A histidine midway along a helix lies at the heart of this site on a DUF6566 domain-containing protein from Pseudomonadota. The binder is a nanobody. All structures and changes in binding described here are computed, and none has been checked by measurement.

Target sequence: MASSLQVGKYLISPIIRTLGPDRWSAAVSIRSGRGSMTHDRVMRLQPVFGNRDDAARHATEHGLAWIDAAGAAPMPSLATP

Starting nanobody: QVQLVESGGGLVRTGGSLRLSCAASGSVTSNYEFKWYRQAPGLQREWIATIYGRRKPVYASSVEGRFTGSRENEETVYLYLNNLEPEDTAVYYCEVVDLRTEESYWGQGTQVTVSS

Structure prediction before any mutation:
């Protein structure tokens, strides 16, 4: 069972599934938000992995990279009139 | 609208080293991540490394300690292949992924052949 990782407001949870002997698929859940306002994004990863640990590591790193991109993306300044 | 070109493959002896490069078109930014894969004849494509804009690279267990990735700039990454073995023989592919849209682009591949 792959461990979840808390990064600031985000909770990264790998979702790892066997496809048969030595074949594993991965997805990653990224949950964000505080209190009553939460958002959950699930991203399926394309590679088939030869072992569970590689699948989990890749899923976690993909989630971390997504968080970095979301935090670094230019956000329009919405000045309230 | 992103194009990728891999290069640096070739024939080397067991124990040898190569540097692969992946060059993307000029619309790639630090919000894009590069991934390296390889595919030997008759086998499925295998993920081997991910190179981020702002995080340390991550490697598959099969190559960890022998392969090192680096990012020269936003459009170009390298993969250093060290202590090569015959089982590393494959076509090596580069993928770039826009982390905001999840759109990805692939290169044509570069052949690496390791002789005994």
């Amino acid at each position: 069972m792959a461990s979840s990782l808390q990064v600031g407001k985000y909770l990264i949870s790998p979702i790892i599934r066997t496809l048969g002997p030595d074949r594993w698929s991965a997805a990653v859940s990224i949950r964000s938000g505080r209190g009553s306002m939460t958002h959950d994004r699930v991203m399926r990863l394309q590679p088939v992995f030869g072992n569970r640990d590689d699948a989990a590591r890749h899923a976690t790193e993909h989630g971390l990279a997504w968080i970095d991109a979301a935090g670094a993306a230019p956000m329009p300044s919405l000045a309230t009139p | 609208q992103v194009q990728l070109v891999e290069s640096g493959g070739g024939l080397v002896r067991t124990g040898g080293s190569l540097r692969l490069s992946c060059a993307a078109s000029g619309s790639v930014t630090s919000n894009y991540e590069f991934k390296w894969y390889r595919q030997a004849p008759g086998l499925q494509r295998e993920w081997i490394a991910t190179i981020y804009g702002r995080r340390k690279p991550v490697y598959a267990s099969s190559v960890e300690g022998r392969f090192t990735g680096s990012r020269e700039n936003e459009e170009t990454v390298y993969l250093y292949l060290n202590n090569l073995e015959p089982e590393d023989t494959a076509v090596y592919y580069c993928e770039v992924v826009d982390l905001r849209t999840e759109e990805s682009y692939w290169g044509q591949g570069t052949q690496v052949t390791v002789s005994s």

Numbering runs sequentially along each chain rather than following an antibody scheme. At the start, that histidine, target H62, forms a hydrogen bond with binder E33 in CDR1. CDR2 lies along the helix from target R57 to D68, CDR3 touches target M43, A65 and A69, and the framework's W47 rests against target P47, F49, D54 and H58.

## Serine at 55

Would you expect R55->S, in the binder's CDR2, to destabilise the complex?

Prediction: Yes, the complex is likely destabilised. In the parent, the best design so far, R55 forms a salt bridge with target D68 and lies against target L64. Serine has neither the charge nor the reach for that role, a plausible cause, though the mutant cannot be placed reliably on the target. R55 stays.

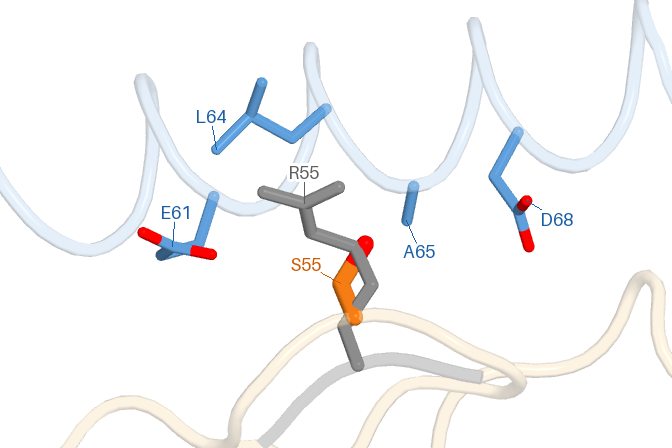
R55->S beside target E61, L64, A65 and D68, with the old side chain gray, the new one orange and target residues blue. Here and below, any dashes link polar atoms that lie close in one sampled model; the description keeps to bonds found in a majority of the models.

## Valine at 55

Is the binder mutant R55->V predicted to improve on the parent?

Prediction: No, it is a step backward. Valine is hydrophobic, which could suit target L64, but it is short and cannot pair with the charge of target D68. Its binding arrangement is uncertain, so blaming the missing salt bridge is an inference. The parent is unchanged.

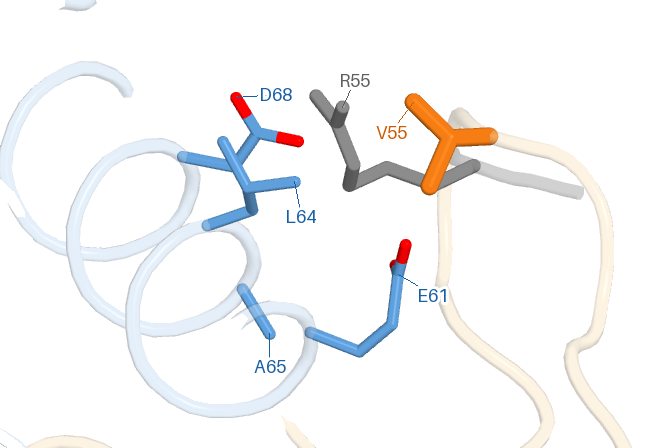
R55->V, laid onto the parent's pose, near target E61, L64, A65 and D68.

## Methionine at 52

Is Y52->M, in the binder's CDR2, deleterious to binding?

Prediction: Yes, it is expected to be deleterious. The parent's tyrosine sits against target E61 and A65 and donates a hydrogen bond to the E61 backbone. No dependable pose emerges for the mutant, but a flexible methionine may cover this stretch of helix less well than a flat, rigid ring. The mutation is dropped.

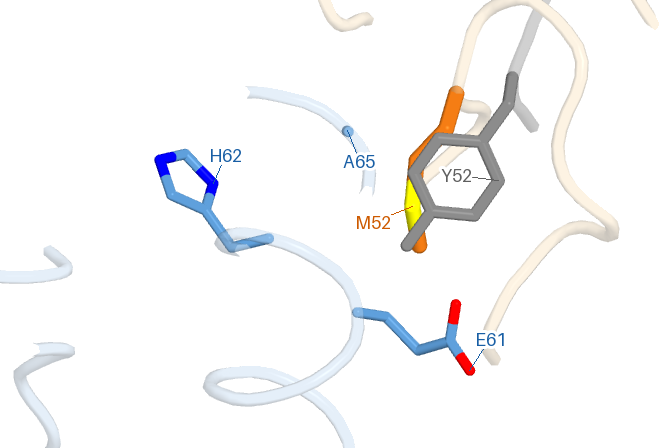
Y52->M with target E61, H62 and A65.

## Phenylalanine at 52

Would you expect the binder mutation Y52->F to destabilise the complex?

Prediction: No, the complex is likely stabilised. Removing the hydroxyl gives up the hydrogen bond to the target backbone, yet the ring still meets target E61 and A65, and binder T50 gains contact with target H58. The ring thus appears to be the useful part, while the hydroxyl may not repay the cost of leaving water. F52 is carried forward.

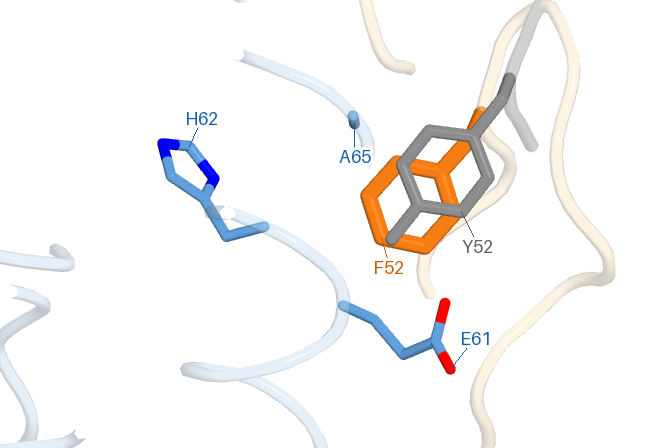
Y52->F with target E61, H62 and A65.

## Aspartate at 33

Is E33->D, in the binder's CDR1, predicted to be an improvement on the parent?

Prediction: No, it is a large step backward. E33 hydrogen-bonds to target H62. Aspartate keeps the charge but is one carbon shorter, so it may fail to reach the histidine at a good distance and angle. The mutant has no trustworthy pose in which to check this. E33 is retained.

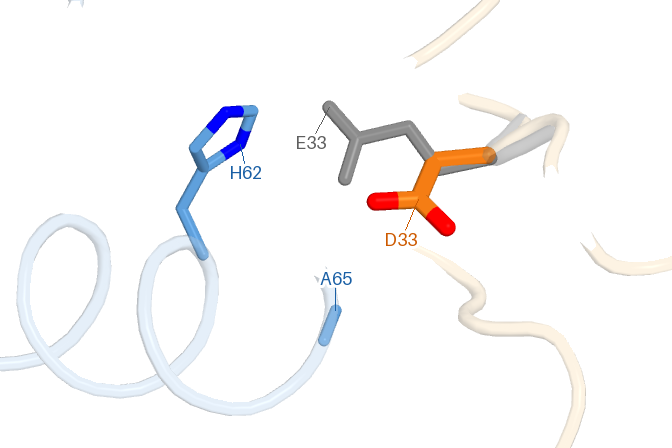
E33->D near target H62 and A65.

## Phenylalanine at 100

Is R100->F, in the binder's CDR3, deleterious to binding?

Prediction: No, it is computed to be advantageous. The arginine only grazes target A69, A72 and P74. Phenylalanine settles against target W66, A69 and A70, where a tryptophan ring and alanine methyl groups offer a nonpolar surface that probably suits it better than a charged group. Binder K35 also gains contact with target P47. F100 joins the parent.

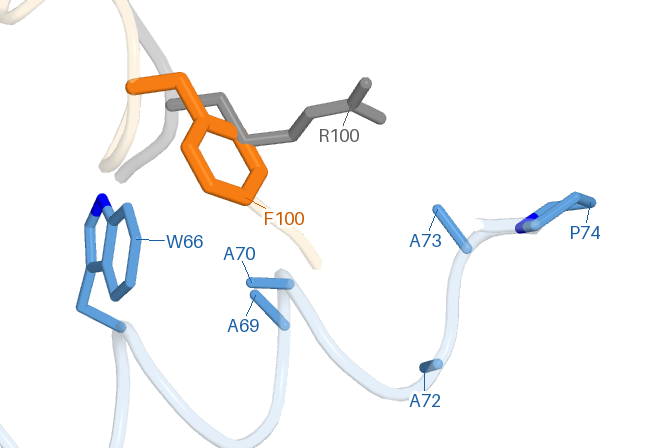
R100->F among target W66, A69, A70, A72, A73 and P74.

## Methionine at 102

Would you expect E102->M, in the binder's CDR3, to destabilise the complex?

Prediction: No, it likely stabilises the complex. In the current parent, the glutamate hardly engages target M43. Methionine nestles against target M43, L45 and H62, spanning strand, loop and helix. A pliable, uncharged chain seems a better match for this mostly hydrophobic patch than a carboxylate. M102 is kept.

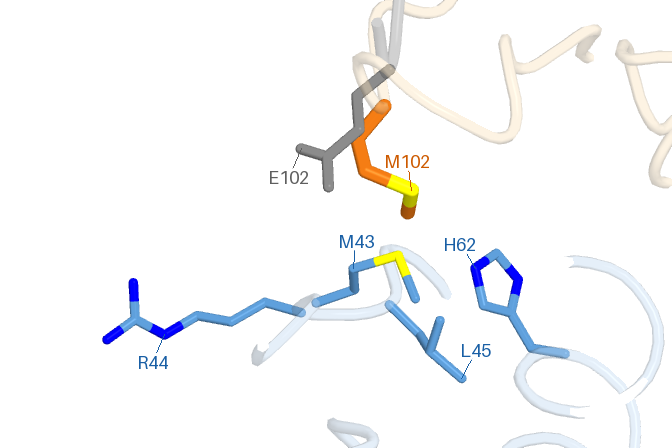
E102->M with target M43, R44, L45 and H62.

## Tyrosine at 33

Is the binder mutant E33->Y predicted to do better than the parent?

Prediction: No, it is a step backward. Tyrosine preserves the hydrogen bond to target H62 and adds packing against it, so the contacts do not explain the decline. Together with the aspartate result, this suggests that glutamate's length and charge matter in combination. E33 stays.

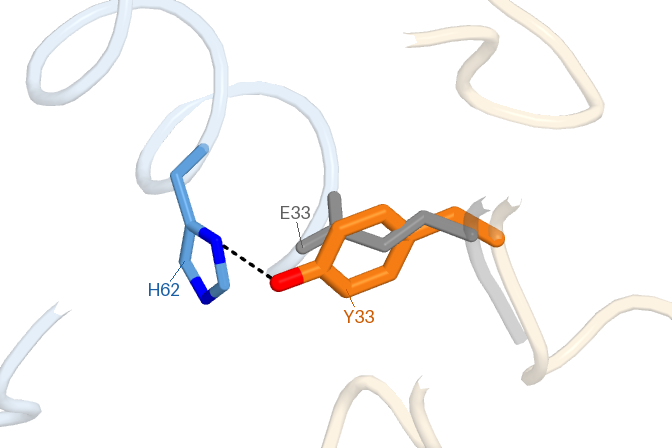
E33->Y beside target H62.

## Asparagine at 104

Is S104->N, in the binder's CDR3, deleterious to binding?

Prediction: No, it is expected to be neutral. Serine hydrogen-bonds to target Q46, whereas asparagine merely brushes it. That bond may contribute little, as is common where water can satisfy the same polar groups. The parent keeps S104.

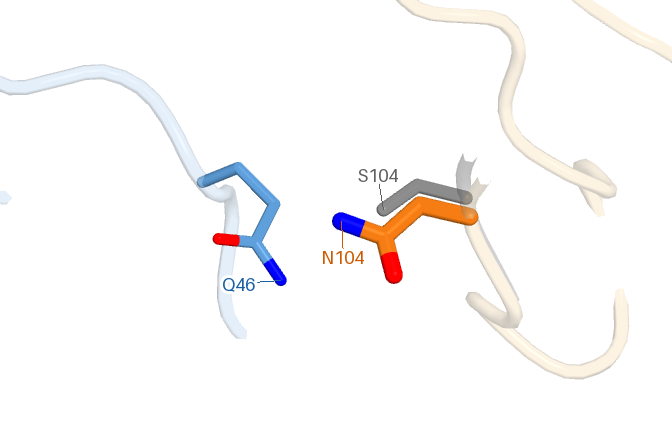
S104->N beside target Q46.

## Valine at 100

Would you expect the binder mutation F100->V to destabilise the complex?

Prediction: Yes, the complex is likely destabilised. Phenylalanine covers target W66, A69 and A70, while valine makes no lasting contact with the target. Being hydrophobic appears insufficient here unless the side chain also reaches the patch. F100 remains.

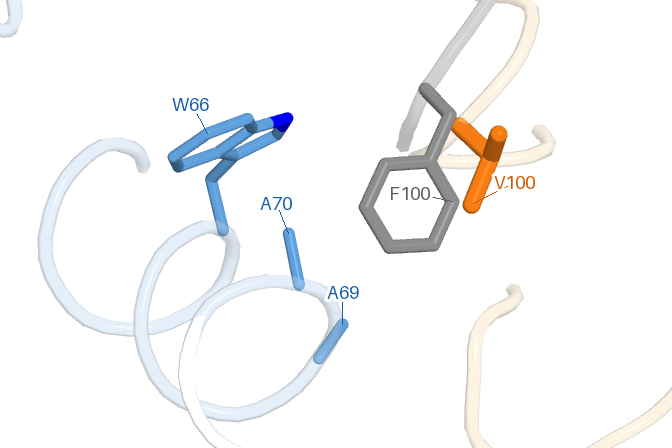
F100->V near target W66, A69 and A70.

## Isoleucine at 58, threonine at 97

Is the binder mutant combining V58->I in CDR2 and V97->T in CDR3 predicted to improve on the parent?

Prediction: Yes, it is an improvement. Isoleucine touches target H58 and E61 as valine does, perhaps filling the space more fully with its extra carbon. T97 lightly brushes target Q46, whereas V97 has no stable target contact. Elsewhere, binder S104 gains packing against target Q46, and binder F52 loses a contact with target H62. Neither mutation is tested alone, so the credit cannot be divided. Both are carried forward.

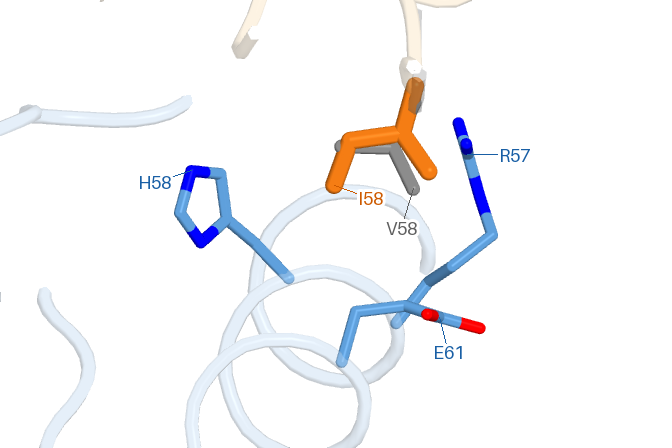
V58->I with target R57, H58 and E61.

## Histidine at 50, tyrosine at 58

Are T50->H and I58->Y, made together in the binder's CDR2, deleterious to binding?

Prediction: Yes, they are computed to be strongly deleterious. H50 still touches target H58 but loses threonine's hydrogen bond to it. Binder Y58 keeps the contacts with target H58 and E61, adds target R57, and forms its own hydrogen bond to H58.

The effects spread. Binder K35 and L99 gain contact with target H58 and H62 respectively, and binder E64 gains a salt bridge to target R57. However, the hydrogen bonds from binder E33 to target H62 and from the binder Y59 backbone to target R57 disappear, as does the contact of binder W47 with target D54. The bulkier rings may shift the helix out of register, though neither can be blamed alone. The parent stands.

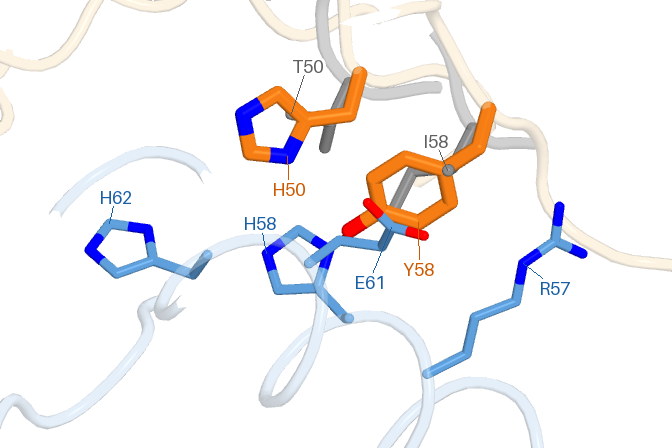
T50->H and I58->Y with target R57, H58, E61 and H62.

## Tyrosine at 55

Would you expect the binder mutation R55->Y to destabilise the complex?

Prediction: Yes, the complex is likely much less stable. In this parent, R55 forms salt bridges with target E61 and D68 while lying across target L64 and A65. Tyrosine offers bulk without positive charge, and the mutant finds no convincing pose. As with serine and valine, the likely problem is the loss of a long cationic chain between acidic residues. R55 is retained.

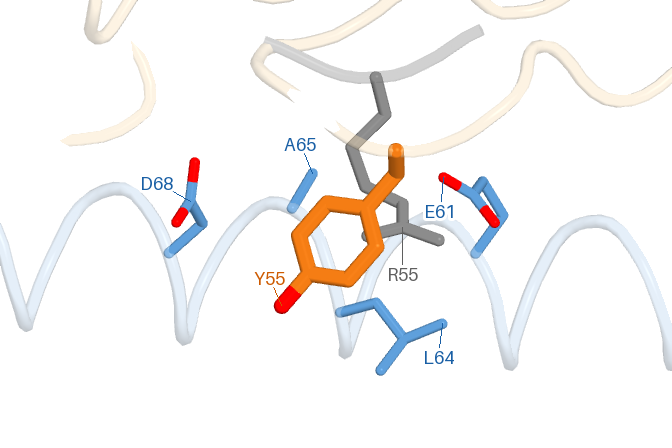
R55->Y near target E61, L64, A65 and D68.

## Aspartate at 102

Is the binder mutant M102->D predicted to be an improvement on the parent?

Prediction: No, it is a step backward. Methionine rests on target M43 and H62, but aspartate holds no persistent contact, and binder S104 loses its packing against target Q46. Like the original glutamate, this acid seems poorly suited to a largely nonpolar surface. M102 stays.

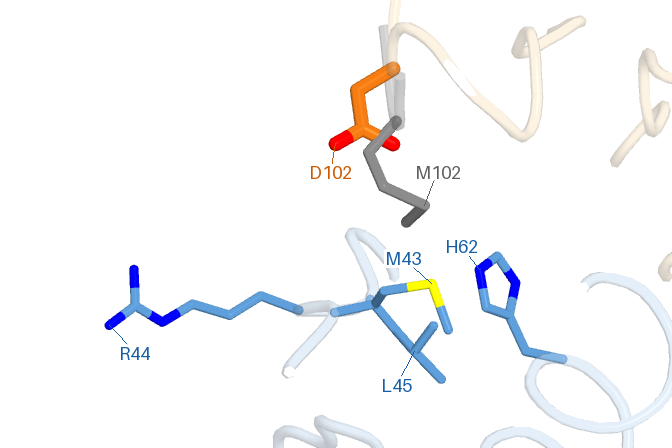
M102->D near target M43, R44, L45 and H62.

## Arginine at 100

Is F100->R, which restores the binder's starting residue, deleterious to binding?

Prediction: Yes, it is expected to be deleterious. Packing against target W66, A69 and A70 dwindles to a glancing touch on A69. Binder N31 gains contact with target A69, while binder S104 loses its packing against target Q46. The reversal suggests that the ring still matters after the intervening mutations. F100 is kept.

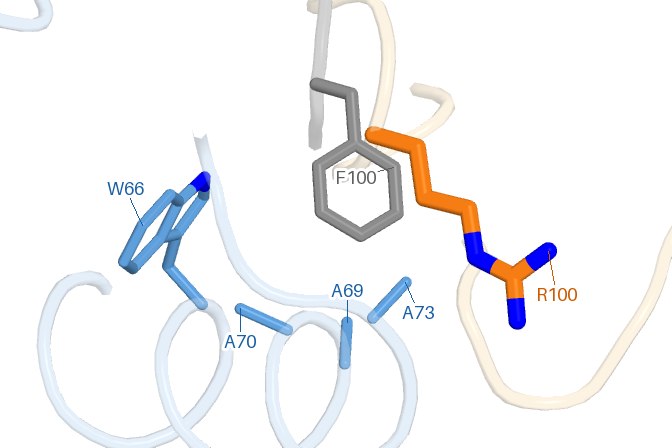
F100->R with target W66, A69, A70 and A73.

## Lysine at 100

Would you expect the binder mutation F100->K to destabilise the complex?

Prediction: Yes, the complex is likely destabilised. Lysine only skims target A69 and A73, giving up W66 and A70. Again binder N31 picks up target A69, and binder S104 loses packing against target Q46. Valine offers hydrophobicity and lysine and arginine offer length, but none seems to replace a broad nonpolar ring. The parent is unchanged.

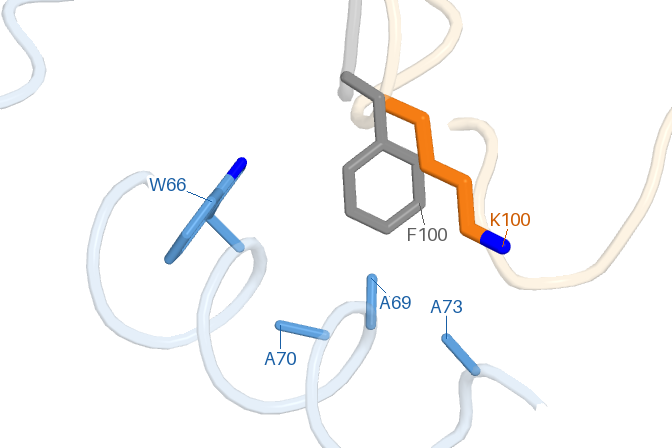
F100->K with target W66, A69, A70 and A73.

## Which design comes out best?

The best design carries Y52->F, V58->I, V97->T, R100->F and E102->M. It is predicted to be far better than the starting nanobody, and its interface is modelled with confidence.

Final nanobody: QVQLVESGGGLVRTGGSLRLSCAASGSVTSNYEFKWYRQAPGLQREWIATIFGRRKPIYASSVEGRFTGSRENEETVYLYLNNLEPEDTAVYYCEVTDLFTMESYWGQGTQVTVSS

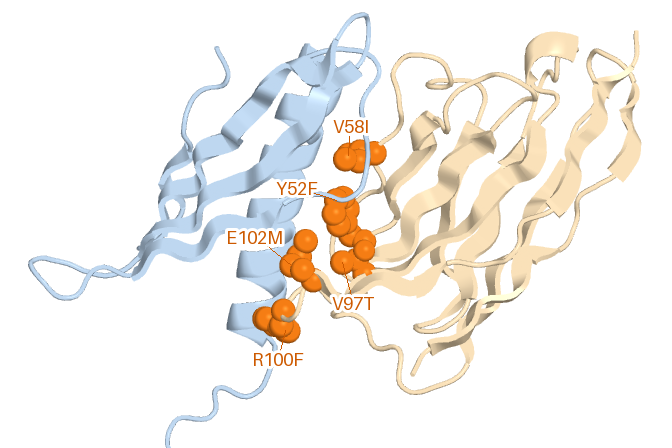
The whole final complex, with the target pale blue, the binder pale orange and side chains that differ from the start as orange spheres.

## What does this target want from a binder?

The predictions favor specific polar partners along the target helix: glutamate at binder position 33 for target H62, and arginine at 55 for target E61 and D68. Around these they favor nonpolar packing, with phenylalanine at binder 52 against target E61 and A65, phenylalanine at 100 on target W66, A69 and A70, and methionine at 102 against target M43 and H62.

Near target H58, they favor moderately sized side chains, binder T50 and I58, though I58 is supported only together with T97. The framework also carries part of the modelled interface, with Y37 and W47 on target P47 and S61 hydrogen-bonded to target D54, but these positions are untested.

The predictions argue against removing the binder's arginine at 55, replacing the ring at 52 with methionine, putting aspartate or tyrosine at 33, using small or positively charged residues at 100, placing acids at 102, and enlarging 50 and 58 together. Added contacts alone do not ensure better predicted binding; the favored side chains match their patch in reach, shape and charge.